We began with an antibody Fv sitting across a largely helical face of a secreted effector protein from Arsenophonus. The structures, and whether each change helped or hurt binding, were predicted by computer and never checked by experiment.

The target: MSLSIGKNFFIREKISIGDIKEIQKNNSPIQLTLWEKIKDFFFSTGKEKAYSCIAKLNNALTELNSIEAKKHFLTLKDLASEEYKNHFLEYCYHDNYGEKIKVFELKDNRWETIIKFDYSSDENFFSYRILDVKITNL

The starting design: VH: EVQLVQSGAEVKKPGASVKVSCKASGYTFTSYIIHWVRQAPGQGLEWMGRIIPNDGETNYAQKFQGRVTMTRDTSISTAYMELSRLRSDDTAVYYCARGSLSYWGQGTLVTVSS VL: QSVLTQPPSVSEAPRQRVTISCSGSSSFMGFAVVHWYQQLPGKAPKLLIYYNDTRAAGVSDRFSGSKSGTSASLAISGLQSEDEADYYCAALDTNTPAYVFGGGTKLTVL

In silico complex, binder last:
């Protein structure tokens, strides 16, 4: 059973250095894999803009930049066709210490989470997951 | 306002070590990655590595692996870069930069002369 | 190892327009996001354009960025003598991860 992803260290989902290196060693471009899972969300819009936005979102998450990650997540949602906008989730919760945690989550056609990131308003916590890779700065 | 203020210029002999400091202000230090970038005289920018100030996790460019150590002290919002076994071709200006390299320190000249 | 290639120098007359290119392999640059920096003599680099095409705060609209496929471009219109500087592109290789800089381009306004 995985630990919940949250603000504090004892609720964070564990991820090993081996898992990160395994993904990087396989040299599978995360952007391309993400695009293949959601490209149909953009059938009525500019797919080129959506593809570029996925690159920007992936870059922002890799840099642990919550401001840019939120910006590009919401831009990607705006580009999606109306019937797929409900696959882009935005919600919040309070952790065990009372800190408000903002959450952004994208689900694919099978309603499996392929992107998730969350951060605290006090900027002490940032965590993200892209496909099978999870990175936490706390 | 975001500021990164670095320690002063240093003159070193080959074989010595240097430790450059980078004091951050105007933001939550633990929320952003700190990168180190150097520039030899008349040359381009060269990425050396980065540190995640929250847990101290580092990632170094392969060229510097084994010679560079990046640390931080979160109590004083300060990042450090130490380069050992200095050579004359390590003479450069060393910069710290935050996040997507959006804010830069003023640079620290390290001169290595025999 | 990922590489970004820039011309070593470009020159153009005052009030004209110049572009500076930045290119790389499809396996790196095809998935990259490009940032641009201006470095005036004796100064630290300054962010001009980030995420391919977004101007940093306080940067003149004479500066613009674009990216297409494996090539990115910085454009500077209305050239002024104070634009003489070195210009660098940079991109994060999200697989390693590590930042990669282009070799830099010296702009001369003649």
């Amino acid at each position: 059973m995985s630990l919940s992803i949250g603000k504090n260290f004892f609720i964070r989902e564990k991820i090993s250095i081996g898992d990160i290196k395994e993904i990087q060693k396989n040299n599978s471009p995360i952007q391309l894999t993400l695009w293949e899972k959601i490209k149909d969300f953009f059938f009525s819009t500019g797919k080129e803009k959506a593809y570029s936005c996925i690159a920007k979102l992936n870059n922002a998450l890799t840099e642990l930049n919550s401001i840019e990650a939120k910006k590009h997540f919401l831009t990607l949602k705006d580009l999606a066709s109306e019937e797929y906008k409900n696959h882009f989730l935005e919600y919040c919760y309070h952790d065990n210490y009372g800190e408000k945690i903002k959450v952004f989550e994208l689900k694919d056609n099978r309603w499996e989470t392929i992107i998730k990131f969350d951060y605290s308003s006090d900027e002490n916590f940032f965590s993200y997951r892209i496909l099978d890779v999870k990175i936490t700065n706390l | 306002e975001v500021q990164l203020v670095q320690s002063g210029a240093e003159v070193k002999k080959p074989g010595a070590s240097v430790k450059v400091s980078c004091k951050a202000s105007g933001y939550t230090f633990t929320s952003y990655i700190i990168h180190w970038v150097r520039q030899a005289p008349g040359q381009g920018l060269e990425w050396m590595g980065r540190i995640i100030p929250n847990d101290g996790e580092t990632n170094y460019a392969q060229k510097f692996q084994g010679r560079v150590t990046m640390t931080r002290d979160t109590s004083i919002s300060t990042a450090y870069m130490e380069l050992s076994r200095l050579r004359s071709d390590d003479t450069a200006v060393y910069y710290c930069a935050r996040g997507s390299l959006s804010y830069w320190g003023q640079g620290t000249l390290v001169t290595v002369s025999s | 190892q990922s590489v970004l290639t820039q011309p070593p120098s470009v020159s153009e007359a005052p009030r004209q327009r110049v572009t500076i290119s930045c290119s790389g392999s499809s396996s790196f640059m095809g998935f990259a996001v490009v940032h641009w920096y201006q470095q005036l003599p004796g100064k630290a680099p300054k962010l001009l354009i980030y995420y391919n095409d977004t101007r940093a705060a306080g940067v003149s609209d004479r500066f613009s960025g674009s990216k297409s496929g494996t090539s990115a471009s910085l454009a500077i219109s209305g050239l002024q003598s104070e634009d003489e500087a070195d210009y660098y592109c940079a991109a994060l290789d999200t697989n390693t991860p590590a930042y990669v800089f282009g070799g830099g381009t010296k702009l001369t306004v003649l």

Binder residues carry HC or LC, for heavy or light chain, and the rest belong to the target. Numbering is sequential along each chain.

At the center, HC Ile33, HC Ser100, LC Leu92 and LC Tyr99 surrounded the target's Glu63. To one side, the HC loops reached Leu64, Glu123, Asn124 and Leu138. To the other, LC Tyr51 lay against Lys56, Ala60, Glu68 and His72, while LC Asp53 paired with Lys56. Each trial started from the best design so far, the parent.

## Trial 1: HC 32

For predicted binding, arginine in place of HC Tyr32, in CDR-H1, was highly beneficial. The tyrosine had only grazed Ile67 and Glu123, whereas arginine lay against Asn65 and hydrogen-bonded to it, probably helped by its long reach. Elsewhere, HC Asn54 gained a hydrogen bond to the Asn124 backbone, and LC Tyr51 lost one to Asn59. The swap was kept.

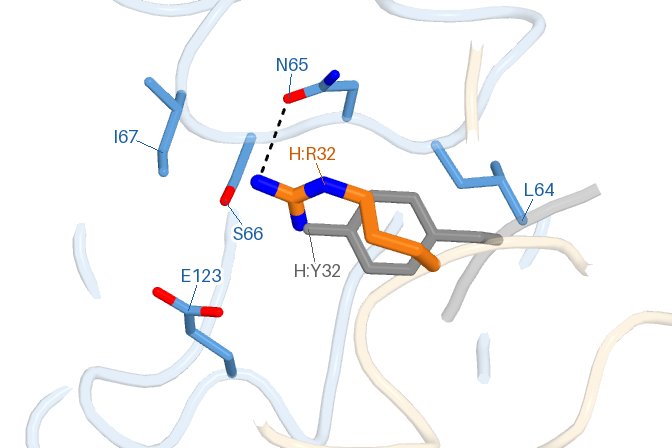
Arginine (orange) in place of HC Tyr32 (gray), with target Asn65, Ile67 and Glu123 in blue. In every panel, a dashed line is a polar contact in that particular model; a bond that most other predictions lack is treated as absent in the text.

## Trial 2: HC 52 and 54

CDR-H2 received leucine in place of HC Ile52 and glutamine in place of HC Asn54. What followed was impaired binding in the model. Leucine still met Leu64 and glutamine still met Leu138, but the bond to the Asn124 backbone vanished and the pose shifted. The longer amide may have fitted badly, though either swap could have been responsible. The parent stayed.

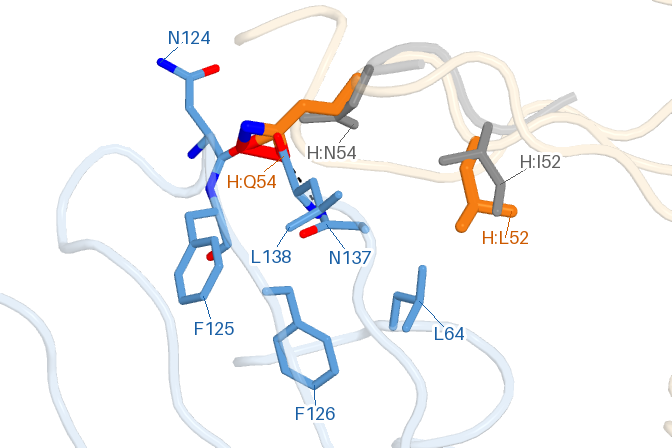
Leucine at HC 52 and glutamine at HC 54, with target Leu64, Asn124 and Leu138.

## Trial 3: LC 99

Relative to the parent, valine in place of LC Tyr99, in CDR-L3, made a far poorer predicted binder. The tyrosine had rested on Glu63, and the variant could not be placed reliably. Valine was presumably too short to fill that space, and it was dropped.

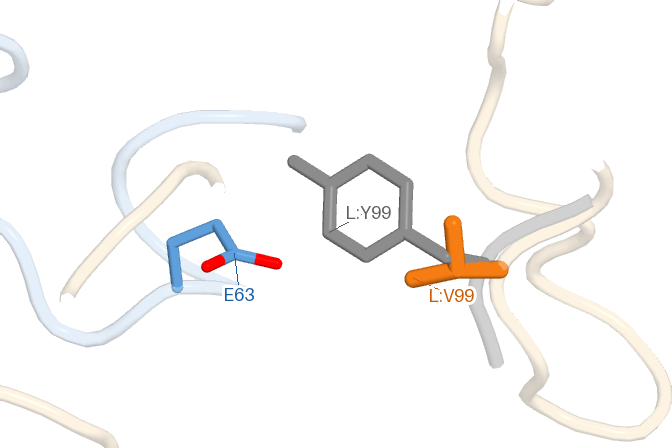
Valine at LC 99, laid onto the parent's pose beside target Glu63.

## Trial 4: HC 32 and LC 92

Two swaps came together: leucine in place of HC Arg32 and threonine in place of LC Leu92, in CDR-L3. The outcome was a steep decline in computed binding. Arginine had bonded to Asn65, and LC Leu92 had covered Asn59, Thr62 and Glu63. No trustworthy pose emerged to suggest which loss mattered more. Neither swap was kept.

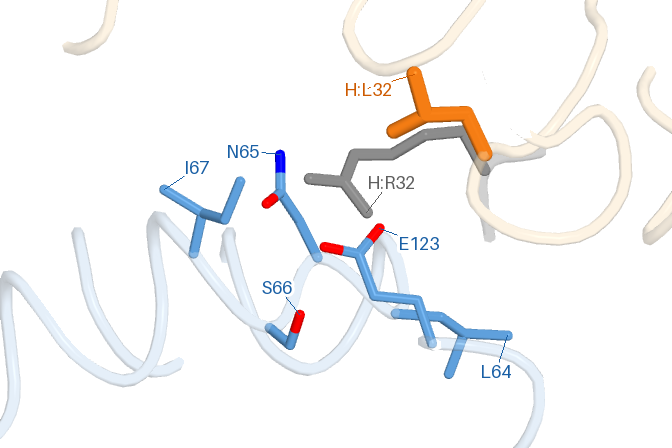
Leucine at HC 32, laid onto the parent's pose near target Asn65 and Glu123.

## Trial 5: HC 55 and LC 99

For modelled binding, proline in place of HC Asp55, in CDR-H2, with phenylalanine in place of LC Tyr99 was inconsequential. Proline met Asn137, where aspartate had no steady partner, and phenylalanine stayed against Glu63. That suggested the ring mattered more than its hydroxyl. The parent stood.

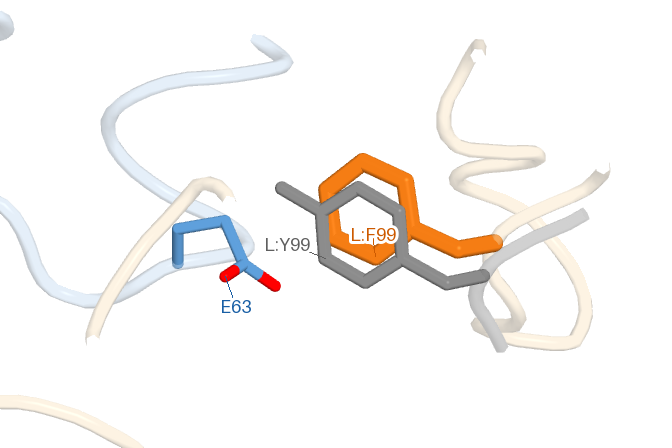
Phenylalanine at LC 99, beside target Glu63.

## Trial 6: LC 30 and 50

The binder took histidine in place of LC Gly30, in CDR-L1, and lysine in place of LC Tyr50, in the framework. Predicted binding was enhanced. Glycine had brushed Gln31, and histidine merely brushed the target's Tyr51. Lysine, however, turned a glancing contact with Glu68 into a salt bridge. Charge pairing was a plausible explanation, although lysine was never tested alone. Both swaps were carried forward.

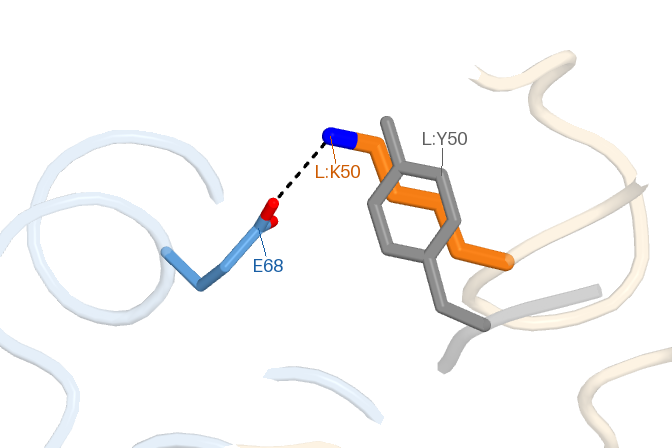
Lysine at LC 50, beside target Glu68.

## Trial 7: HC 32 and LC 96

Tyrosine in place of HC Arg32, with isoleucine in place of LC Thr96 in CDR-L3, made a poorer predicted binder than the parent. Arginine by now touched Asn65 and formed a salt bridge with Glu123, while tyrosine only skimmed Ile67 and Glu123. HC Ser31 gained a bond to the Glu123 backbone, but HC Asn54 lost its bond to Asn124. Neither residue at LC 96 made steady contact, so losing arginine seemed the likelier cause. The parent remained.

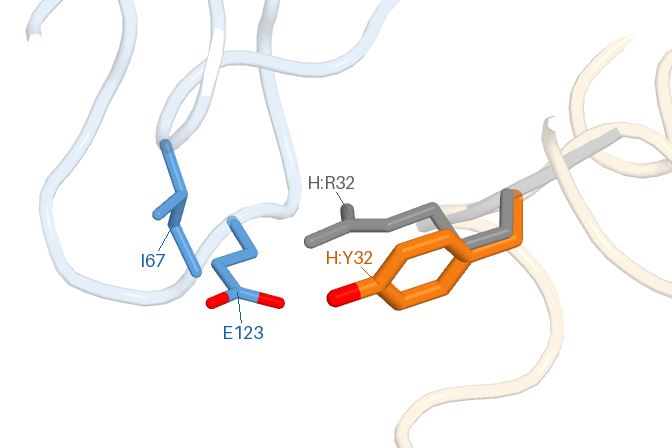
Tyrosine at HC 32 near target Ile67 and Glu123, with the parent laid onto the new pose.

## Trial 8: HC 55 and 100

Next came asparagine in place of HC Asp55 and threonine in place of HC Ser100, in CDR-H3. The outcome for computed binding was an improvement. Unlike aspartate, asparagine settled against Asn137 and Leu138, bonding to the Thr136 backbone and, through its own backbone, to that of Asn137. An amide can donate a hydrogen bond where a carboxylate cannot, which may have suited this stretch. Threonine, like serine, scarcely touched Glu63, but its share was not isolated.

Nearby, HC Ile52 and HC Asn54 also engaged Asn137, and farther off LC Ser26 bonded to Asp19. Both swaps joined the parent.

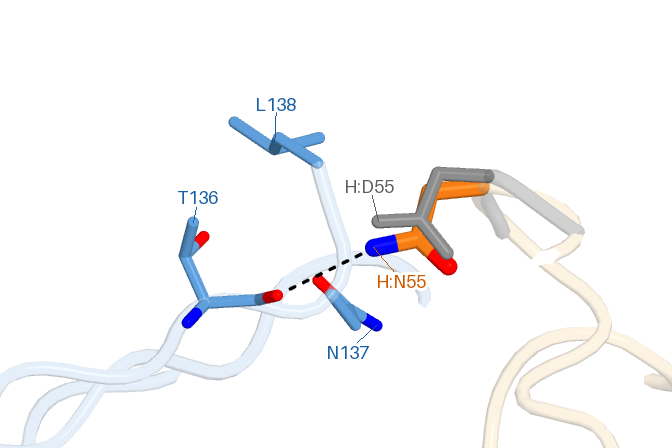
Asparagine at HC 55 near target Thr136, Asn137 and Leu138, with the parent laid onto the new pose.

## Trial 9: LC 54

Serine in place of LC Thr54, in CDR-L2, was inconsequential for predicted binding. Both residues only grazed Lys71, so the threonine's methyl group apparently added little. The swap was not kept.

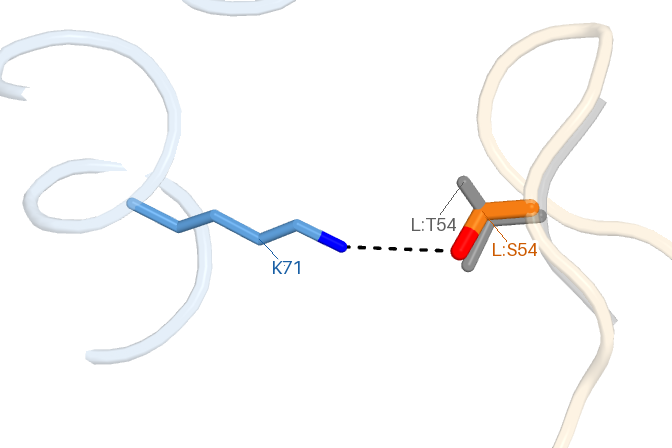
Serine at LC 54, near target Lys71.

## Trial 10: HC 54

The binder received tyrosine in place of HC Asn54, and modelled binding was impaired. The ring lay against Asn124, Asn137 and Leu138, but the hydrogen bonds to the Asn124 and Asn137 backbones disappeared, and HC Ile52 lost touch with Asn137. Bulk seemed a poor substitute for a short, well-placed amide. The parent stayed.

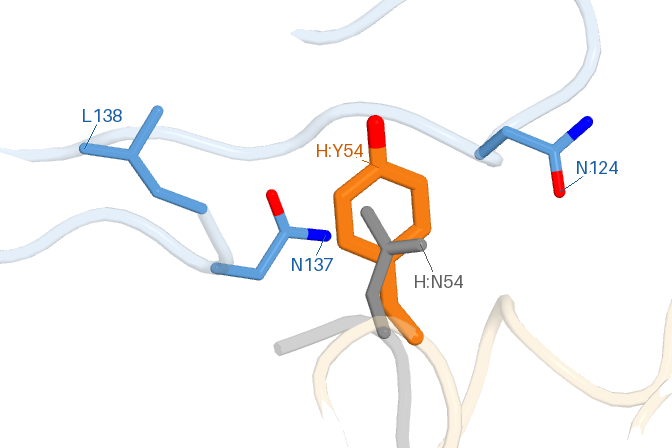
Tyrosine at HC 54, with target Asn124, Asn137 and Leu138.

## Trial 11: LC 26

Relative to the parent, alanine in place of LC Ser26, in CDR-L1, made an equivalent binder by prediction. The hydrogen bond to Asp19 went with the hydroxyl, perhaps at little cost because water could replace it. Serine was retained.

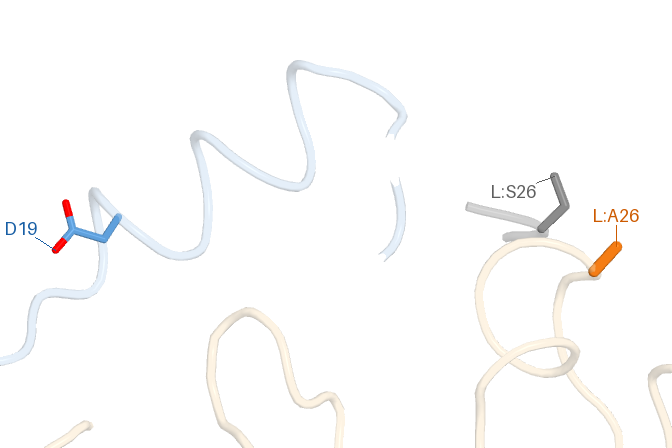
Alanine at LC 26, near target Asp19.

## Trial 12: LC 51 and 52

Two swaps were made in CDR-L2: glutamate in place of LC Tyr51 and phenylalanine in place of LC Asn52. Predicted binding declined. Glutamate still touched Lys56 and bonded to His72, but it lost Ala60 and brought negative charge close to Glu68, which probably repelled it. Phenylalanine, like asparagine, hardly reached the target.

LC His30 gained contacts with Asp19, as did LC Phe31 with the target's Tyr51, but LC Asp53 lost its salt bridge and LC Ser27 its bond to Glu22. Both swaps were dropped.

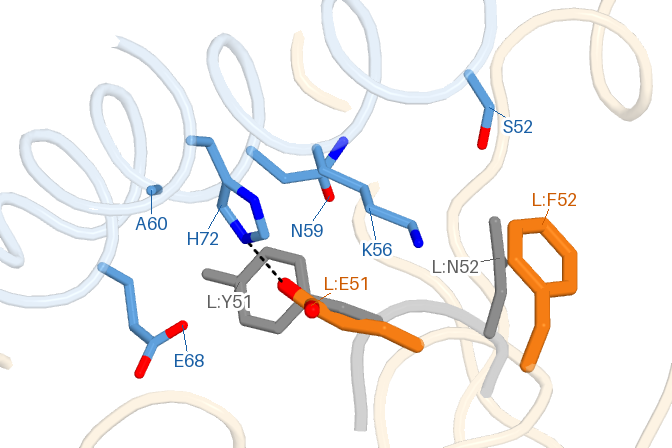
Glutamate at LC 51 and phenylalanine at LC 52, with target Lys56, Glu68 and His72.

## Trial 13: LC 51 and 94

For computed binding, leucine in place of both LC Tyr51 and LC Thr94 was very harmful. The tyrosine had spanned two helices, while the threonine, in CDR-L3, had bonded to Asn58 and rested on Asn59 and Thr62. Leucine offers neither ring nor hydroxyl, but without a dependable pose that explanation stayed tentative. The parent stood.

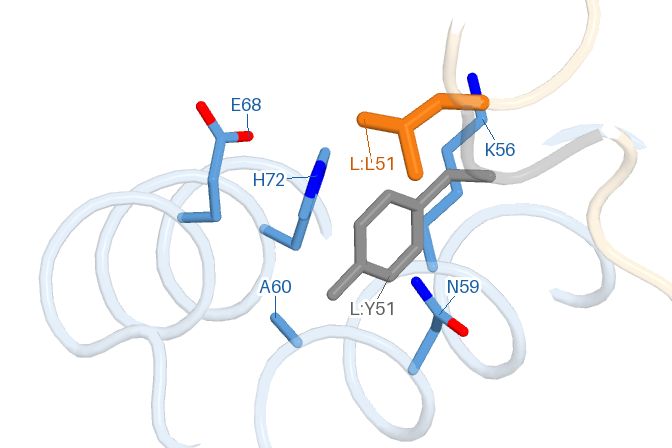
Leucine at LC 51, laid onto the parent's pose among target Lys56, Ala60, Glu68 and His72.

## Trial 14: HC 33 and 100

The binder took phenylalanine in place of both HC Ile33, in CDR-H1, and HC Thr100. Weaker predicted binding followed. HC 33 still met Glu63 and Leu64, and HC 100 still made only faint contacts, now including Asn65 and Glu68. The contacts did not explain the decline, and neither swap was kept.

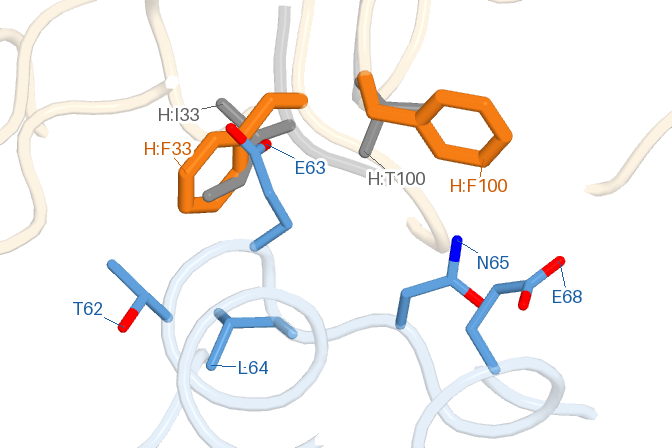
Phenylalanines at HC 33 and HC 100, with target Glu63, Leu64, Asn65 and Glu68.

## Trial 15: HC 99 and LC 92

Glutamate in place of both HC Gly99, in CDR-H3, and LC Leu92 made a far poorer predicted binder than the parent. Glycine had just reached Glu63, and leucine had pressed against Thr62 and Glu63. No reliable pose was found, plausibly because the new negative charges crowded an acidic residue. Both swaps were discarded.

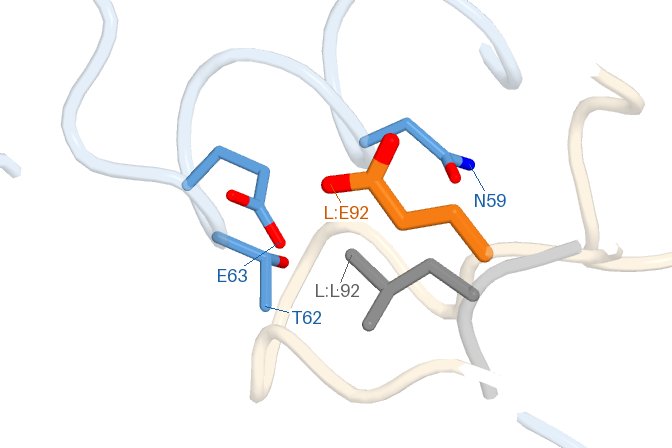
Glutamate at LC 92, laid onto the parent's pose near target Asn59, Thr62 and Glu63.

## What the predictions favored

The best design came from trial 8: VH: EVQLVQSGAEVKKPGASVKVSCKASGYTFTSRIIHWVRQAPGQGLEWMGRIIPNNGETNYAQKFQGRVTMTRDTSISTAYMELSRLRSDDTAVYYCARGTLSYWGQGTLVTVSS VL: QSVLTQPPSVSEAPRQRVTISCSGSSSFMHFAVVHWYQQLPGKAPKLLIKYNDTRAAGVSDRFSGSKSGTSASLAISGLQSEDEADYYCAALDTNTPAYVFGGGTKLTVL

It carried HC Arg32, HC Asn55, HC Thr100, LC His30 and LC Lys50. Its interface was confidently modelled, and it was predicted to bind far better than the start.

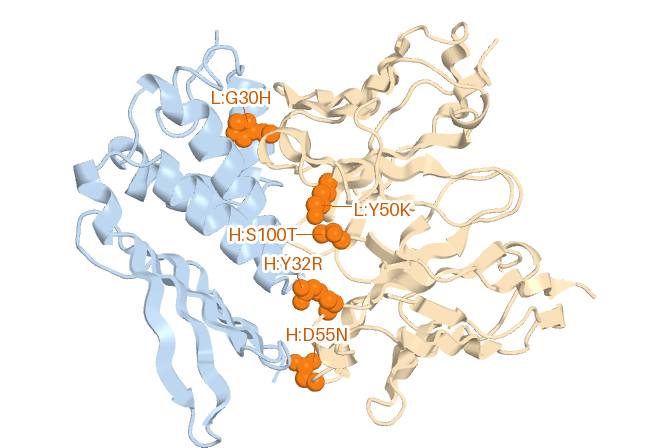
The final complex, with the target pale blue, the binder pale orange and the changed side chains as orange spheres.

At the center, around Thr62, Glu63 and Leu64, the predictions favored keeping aliphatic HC Ile33 and LC Leu92, with an aromatic ring at LC 99. Along the helices, they favored keeping the ring of LC Tyr51, the small polar LC Thr94, and LC Asp53 opposite Lys56. On the flanks, they favored positive charges, HC Arg32 near Asn65 and Glu123 and LC Lys50 near Glu68, along with short amides at HC 54 and HC 55 to bond to the target's backbone. LC 26 and LC 54 tolerated trimming.

Many of these lessons rested on paired swaps, so the firmest concerned HC 32, HC 54 and LC 99. The things to avoid, by prediction, were new acids near Glu63 or Glu68, larger residues at HC 54, and stripping the rings from LC 51 or LC 99.